Researcher: The target is a head-tail adaptor protein from Pseudomonadota.

Target sequence: MDYPEAGELDKRVRFRRVEHLPVAGGGLEASFPSEFDRWAKIVPVGTASYLAGMQTDRKITHRILVRYLEGVENDFEIVHRATVYRVERSAPLKGGRDFTVFEVEQLTNGS

Starting nanobody, numbered sequentially along the chain: EVQLQASGGGFVQPGGSLRLSCAASGANTSRWIAGWFRQAPGKEREFVSAISPGIRIRHYYADSVKGRFTISRDNSKNTVYLQMNSLRAEDTATYYCAWYKVLSSTRTEQYWGQGTQVTVSS

Computed backbone of the complex, before any changes:
Amino acid sequence: MDYPEAGELDKRVRFRRVEHLPVAGGGLEASFPSEFDRWAKIVPVGTASYLAGMQTDRKITHRILVRYLEGVENDFEIVHRATVYRVERSAPLKGGRDFTVFEVEQLTNGS
Amino acid sequence: EVQLQASGGGFVQPGGSLRLSCAASGANTSRWIAGWFRQAPGKEREFVSAISPGIRIRHYYADSVKGRFTISRDNSKNTVYLQMNSLRAEDTATYYCAWYKVLSSTRTEQYWGQGTQVTVSS
């Protein structure tokens, strides 16, 4: 993934840490104890990367790029409009300290 | 498909210990939530303990077991454990494990084990 131009981070996204709390009756309730917003670029992965992720049972669907950001682990979701992405991994873009790339799975809402 | 095998129950005297295990097969559960529930005869099923996935693992306990029970997991074996110490007669119940596959913020799939009996009596 190449370094973006300044205007390429054009999607406003919300990072949120997710906790799932058990409830009586055996279900789970989601809560979001930490939330903040960033500008991002959202890029679908290619077919080869997607298939490789399926073989390892890690279904990466997109890469999301933001200005350098630490502390976002795989207990986070990234929300853009109605779409929710689960963070699987993060790494500095090209090993630098300018941008962070998140490999994410788009979560389905049904159908 | 996804199958759960719970084990480790039995008969024990008050103050004793047991360790329950619940292994999932047919899926990689490293990103799933796991938990334990129990049901004594004539009572409603109640929450015992749960453990979250990921780097920042969260451990949850019902007040009645906090400090006596410890939940843990081994992702390489797709297994959740419940170490039960200082057992009391009121801990007597059928213990059920559950695994939760998180599909979205509002959707999960639940998988339940068959239950294992724990009896604490003099």
């Amino acid at each position: 993934m190449d370094y973006p131009e300044a205007g390429e981070l054009d999607k406003r996204v919300r990072f949120r840490r997710v906790e799932h709390l058990p409830v009586a009756g055996g279900g789970l309730e989601a809560s979001f104890p930490s939330e903040f917003d960033r500008w991002a670029k959202i890029v679908p992965v290619g077919t080869a990367s997607y298939l490789a992720g399926m073989q390892t049972d890690r279904k990466i669907t997109h890469r999301i790029l933001v200005r350098y950001l630490e502390g976002v682990e795989n207990d986070f979701e990234i929300v853009h409009r109605a779409t929710v992405y689960r963070v699987e991994r993060s790494a500095p873009l090209k090993g630098g300290r300018d941008f962070t790339v998140f490999e994410v799975e788009q979560l389905t809402n049904g159908s | 498909e996804v199958q759960l095998q719970a084990s480790g129950g039995g008969f024990v005297q008050p103050g004793g210990s047991l360790r329950l295990s619940c292994a999932a097969s047919g899926a990689n559960t490293s990103r799933w939530i796991a938990g334990w529930f129990r049901q004594a005869p004539g009572k409603e099923r109640e929450f015992v303990s749960a453990i979250s996935p990921g780097i920042r693992i969260r451990h949850y306990y019902a007040d009645s077991v906090k400090g006596r029970f410890t939940i843990s997991r081994d992702n390489s074996k797709n297994t959740v454990y419940l170490q039960m110490n200082s057992l009391r007669a009121e801990d007597t119940a059928t213990y059920y494990c559950a695994w939760y596959k998180v599909l979205s913020s509002t959707r999960t799939e639940q998988y339940w084990g068959q239950g294992t009996q724990v009896t604490v009596s003099s």

Modeller: All structures and binding outcomes here come from prediction rather than measurement.

Researcher: Describe the change in predicted affinity resulting from Y100G/L103F.

Modeller: Predicted affinity falls sharply. In the binder's CDR3, Y100 lies against target G26 and L28 and hydrogen-bonds to the G26 backbone, while L103 only grazes target L107. The mutant has no reliable placement. Losing the tyrosine ring is a plausible cause, though both positions change together.

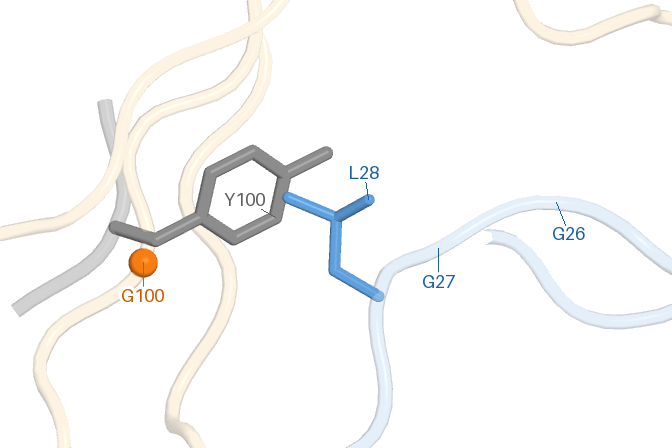
Y100G near target G26, G27 and L28, with the old side chain gray, the new residue orange and the target blue. The close-ups each come from a single predicted structure, whose polar contacts are dashed; the discussion ignores those that don't recur across predictions.

Researcher: State whether Y100R/S105E is favourable or unfavourable for binding.

Modeller: Strongly unfavourable, by prediction. Binder S105, also in CDR3, originally hydrogen-bonds to target R16 and touches F32. Glutamate might suit R16, but arginine at 100 brings charge to a nonpolar patch. The mutant's contacts are too uncertain to read.

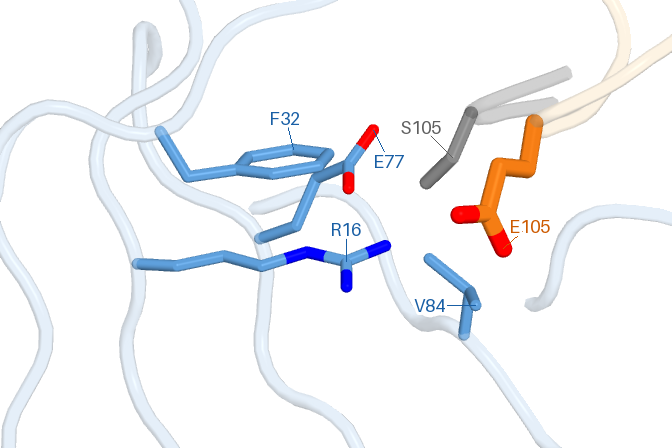
S105E with target R16, F32, E77 and V84.

Researcher: Weaker or stronger: the binder with Y100N/L103Q/S105N?

Modeller: Much weaker, as modelled, and again without a dependable binding position. These amides can hydrogen-bond, but asparagine probably cannot cover target G26 and L28 as a ring does. The starting sequence remains the working design.

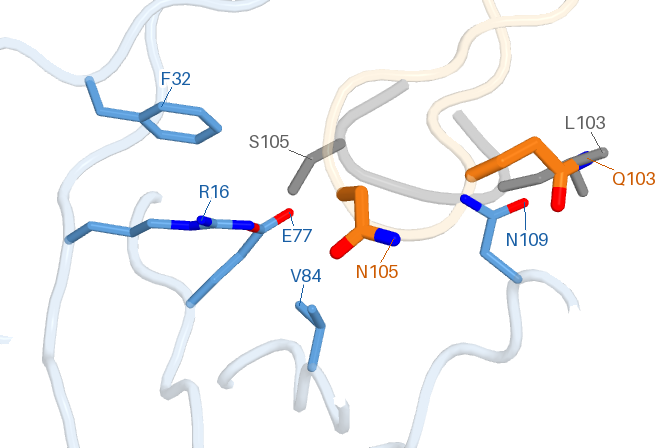
S105N and L103Q with target R16, F32, E77, V84 and N109.

Researcher: What happens to binding when the binder carries I55S/L103W?

Modeller: Binding probably stays level. In CDR2, serine trades isoleucine's packing on target E73 for a hydrogen bond, keeping the backbone bond to N74. Binder W103 reaches target S111, and binder R56 gains a salt bridge to E73 but loses packing on D75. Neither replacement is kept.

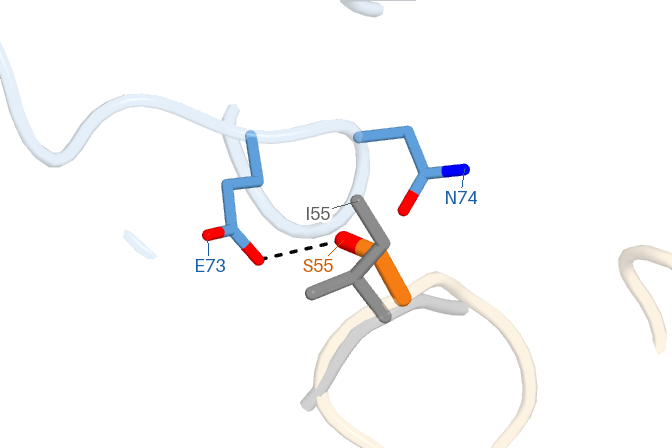
I55S beside target E73 and N74.

Researcher: Can you tell me whether Y100K/S105R damages the interface?

Modeller: Yes, binding likely suffers. No trustworthy arrangement emerges, so I can only infer that lysine replaces the ring poorly, or that arginine at 105 repels target R16.

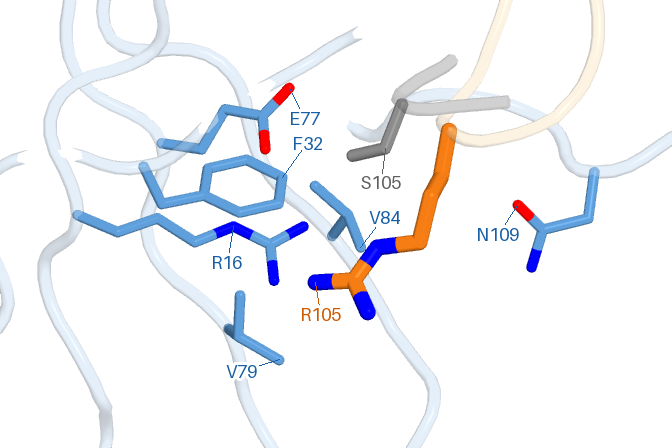
S105R laid onto the earlier design's pose, with target R16, F32, E77, V79, V84 and N109.

Researcher: How does predicted affinity change with R56H/V102I?

Modeller: Predicted affinity holds steady. In CDR2, histidine keeps arginine's contact with target E73 but loses the D75 salt bridge and the bond to the G71 backbone. It also removes a like charge near target R17. In CDR3, I102 still rests on target H20 and adds a backbone bond to R86. Gains and losses may cancel, and the working design is unchanged.

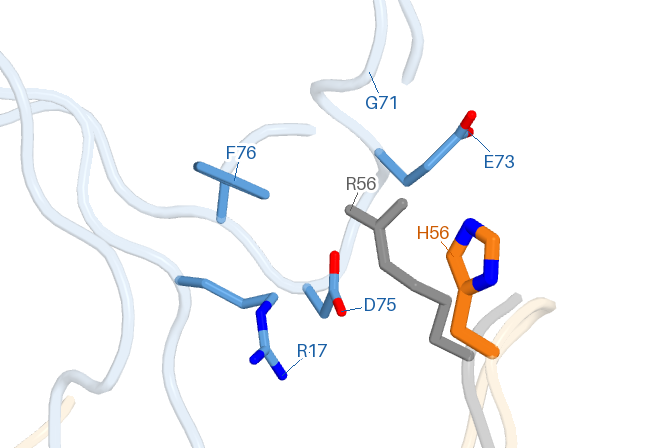
R56H with target R17, G71, E73, D75 and F76.

Researcher: Is G54Q/I55T favourable or unfavourable?

Modeller: Favourable, by prediction. In CDR2, glycine hardly meets target N74, whereas glutamine lies against N74 and D75. Threonine gives up packing on E73 and adds a hydrogen bond to N74, and binder R56 now forms a salt bridge with E73. Polar side chains plausibly suit this polar, acidic loop. This mutant becomes the working design.

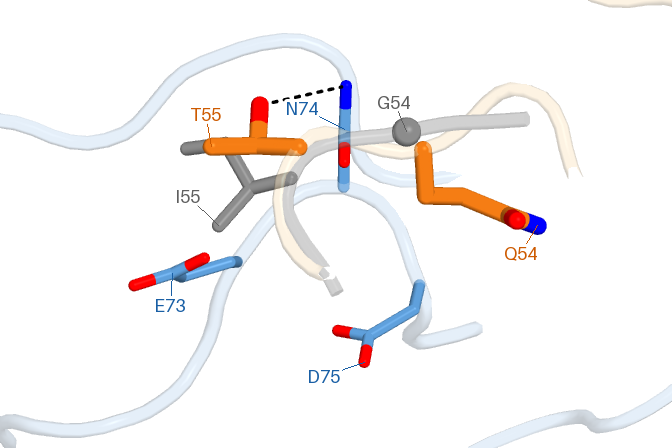
I55T and G54Q beside target E73, N74 and D75.

Researcher: Weaker or stronger with Q54W/R56D?

Modeller: Weaker, in the prediction. Tryptophan covers the same target residues as glutamine. Aspartate loses arginine's salt bridges to target E73 and D75 and its bond to G71, making no lasting contact. An acid facing other acids is the likelier problem.

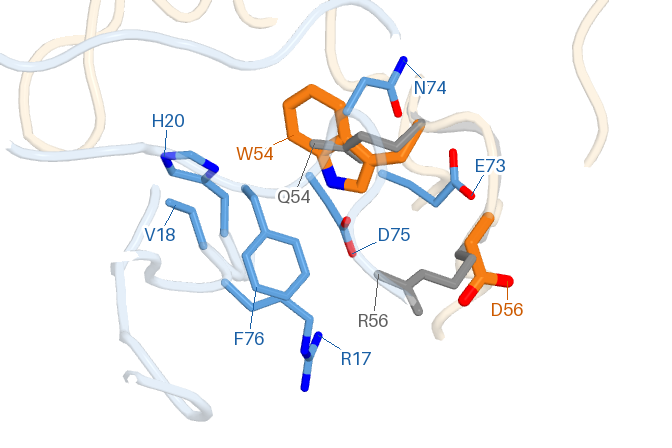
R56D and Q54W with target R17, V18, H20, E73, N74, D75 and F76.

Researcher: What happens to binding with Y100I/S104D?

Modeller: It probably deteriorates. Isoleucine retains target L28 but loses tyrosine's contacts with G26 and G27, and binder A50 leaves target P22. In CDR3, position 104 goes from a glancing contact to packing on target L107 and bonding to the G110 backbone, apparently without compensating. Hydrophobicity alone may be insufficient at 100.

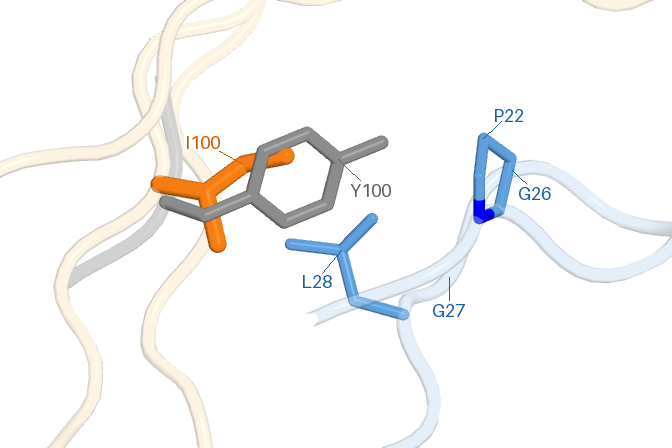
Y100I with target P22, G26, G27 and L28.

Researcher: Does R56V/S104E damage the interface?

Modeller: Yes, binding is expected to suffer. Valine touches target E73 but loses the salt bridges and the G71 bond. Binder E104 gains backbone partners in target N109 and G110. Histidine at 56 is tolerated in another pairing, so lost charge may not be the whole explanation.

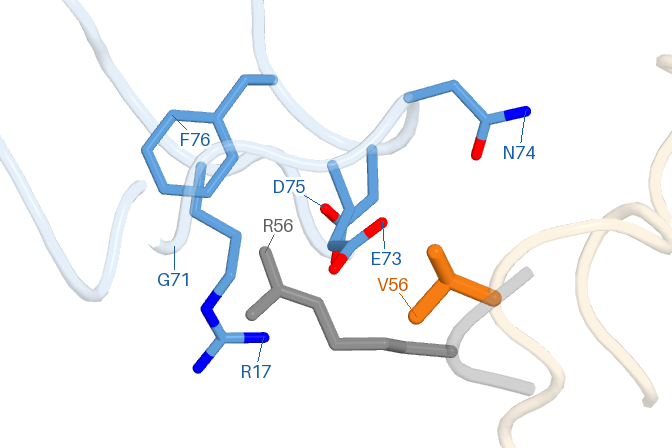
R56V with target R17, G71, E73, N74, D75 and F76.

Researcher: Describe the predicted effect of N28H/R31S/Y100F.

Modeller: Predicted affinity drops. In CDR1, histidine makes fuller contact with target D57, but serine loses arginine's salt bridge to target E88 and most of its contact with R86. Phenylalanine stays on target G27 and L28 but leaves G26, lacking tyrosine's hydroxyl. Either loss could matter.

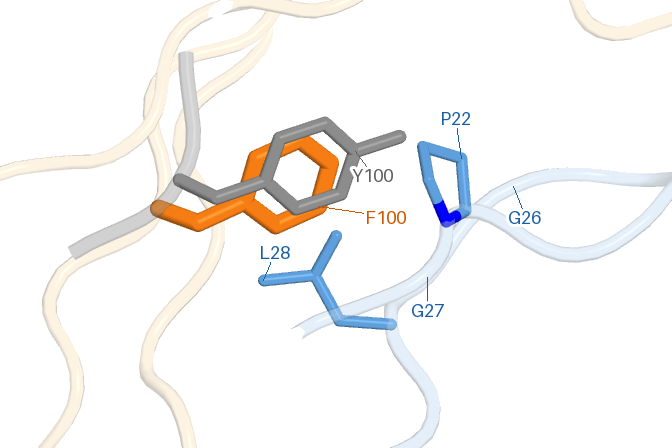
Y100F with target P22, G26, G27 and L28.

Researcher: State whether R31N/S105R/Q110T is favourable or unfavourable.

Modeller: It is predicted to be very unfavourable. Binder N31 holds no stable contact, so the bridge to target E88 disappears. R105 replaces a hydrogen bond to target R16 with a nearby like charge. Binder position 110, in CDR3, only skims target G26 either way. Poorer charge matching is a reasonable inference.

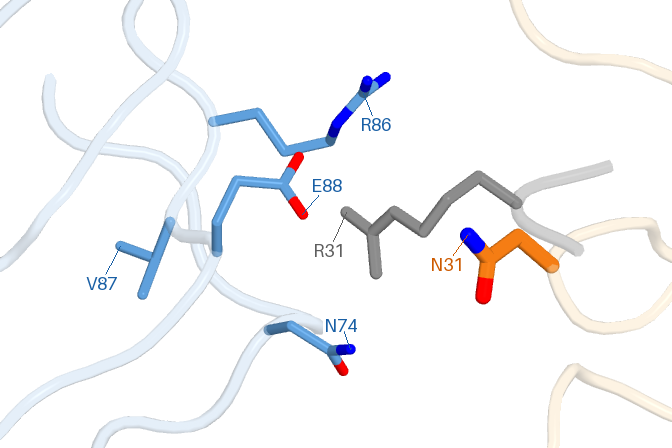
R31N with target N74, R86, V87 and E88.

Researcher: Weaker or stronger with Y100G/V102I/S104G?

Modeller: Far weaker, as computed. Glycine at 100 abandons target G26, G27 and L28, while binder G104 makes only fleeting contacts. I102 keeps target H20 and again bonds to R86. Since V102I also appears in a neutral mutant, suspicion falls on the glycines, which remove side chains and may loosen CDR3.

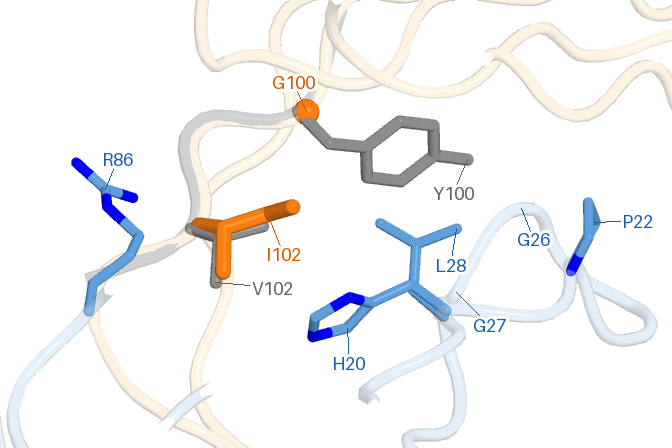
Y100G and V102I with target H20, P22, G26, G27, L28 and R86.

Researcher: What happens when the binder carries Q54G/S105D/R107T?

Modeller: Binding probably improves. Binder D105 exchanges serine's bond to target R16 for contact with V84. In CDR3, T107 largely releases target G110 and S111, and G54 gives up glutamine's packing. Elsewhere, binder T55 gains a hydrogen bond to target E73, and Y60 one to E19, while Y100 loses its bond to G26. Less positive charge near R16 might help, but no salt bridge forms there, and the contacts leave the gain partly unexplained. This is now the working design.

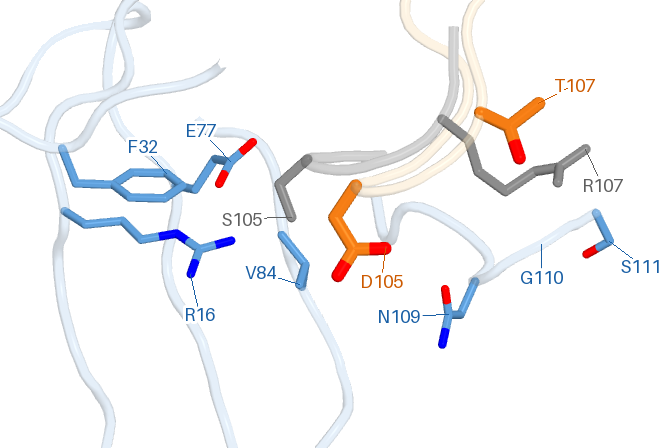
S105D and R107T with target R16, F32, E77, V84, N109, G110 and S111.

Researcher: Would R58K/L103I/Q110D damage the interface?

Modeller: Yes, binding likely declines. In CDR2, R58 bridges to target E19 and D75, whereas lysine keeps only E19, perhaps because it lacks arginine's broad charged head. Binder D110 loses packing on target G26, and 103 stays peripheral. Binder Y100 regains its G26 bond, so that bond alone does not secure a better prediction.

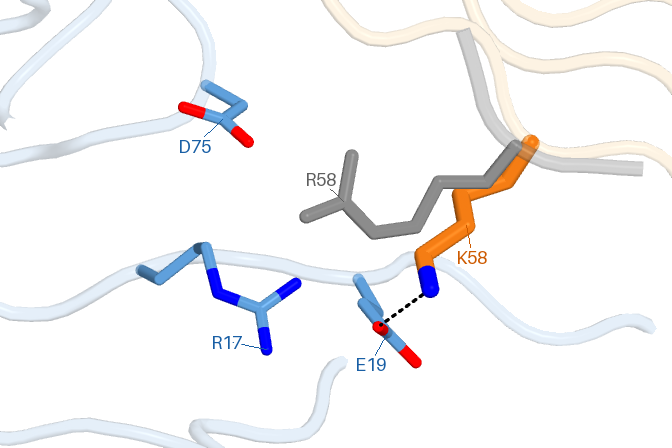
R58K with target R17, E19 and D75.

Researcher: How does predicted affinity respond to D105L/T106Q?

Modeller: It falls. Leucine loses aspartate's contact with target V84 and merely brushes R16. Binder 106, in CDR3, stays marginal near target N109, and binder S104 loses its packing there. The charged surroundings may suit a short acid better than leucine.

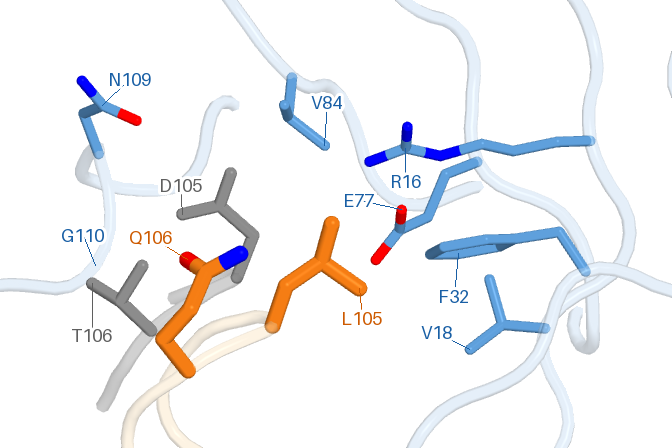
D105L and T106Q with target R16, V18, F32, E77, V84, N109 and G110.

Researcher: Is I33F/G54K/R58Y favourable or unfavourable?

Modeller: Strongly unfavourable, as modelled. In CDR1, I33 fits against target H20, P22 and L28, where phenylalanine may be too bulky. Tyrosine cannot reproduce binder R58's salt bridges, and lysine adds bulk near target N74. With no credible placement for this mutant, the cause stays open.

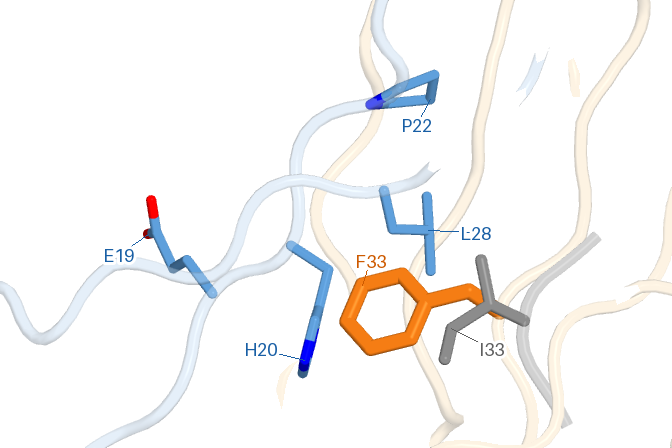
I33F with target E19, H20, P22 and L28.

Researcher: Which design comes out best overall?

Modeller: The one carrying I55T/S105D/R107T, with glycine restored at 54. Its predicted binding is far better than the start's, with moderate confidence in the interface.

Final sequence: EVQLQASGGGFVQPGGSLRLSCAASGANTSRWIAGWFRQAPGKEREFVSAISPGTRIRHYYADSVKGRFTISRDNSKNTVYLQMNSLRAEDTATYYCAWYKVLSDTTTEQYWGQGTQVTVSS

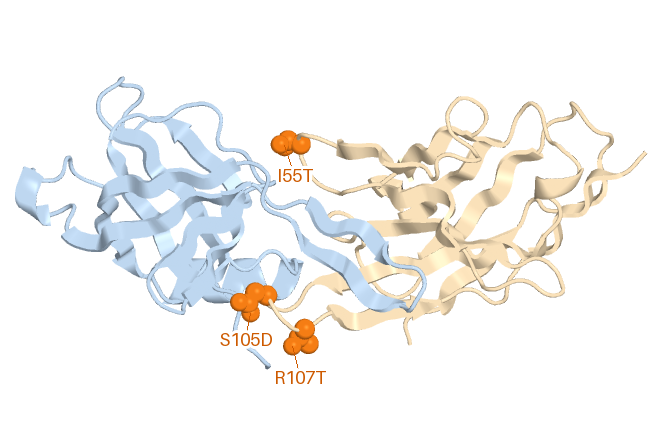
The final complex, with the target pale blue, the binder pale orange and side chains differing from the start as orange spheres.

Researcher: What does this target want from a binder?

Modeller: The predictions favour close packing around the target stretch from H20 to L28, supplied by binder I33, Y100 and V102, with framework F37, F47 and Y60. Keep tyrosine at 100: every mutant replacing it fares worse, although each carries other changes.

For the target's acids, they favour binder arginines: R31 for E88, R56 for E73 and D75, and R58 for E19 and D75. Small, polar T55 hydrogen-bonds to target E73 and N74. In CDR3, they favour aspartate at 105 with threonine at 107, neither tested alone.

They argue against an acid at 56, arginine or leucine at 105, short side chains at 31 and, more tentatively, extra bulk at 33. Added contacts with the target's C-terminal tail bring no evident predicted benefit.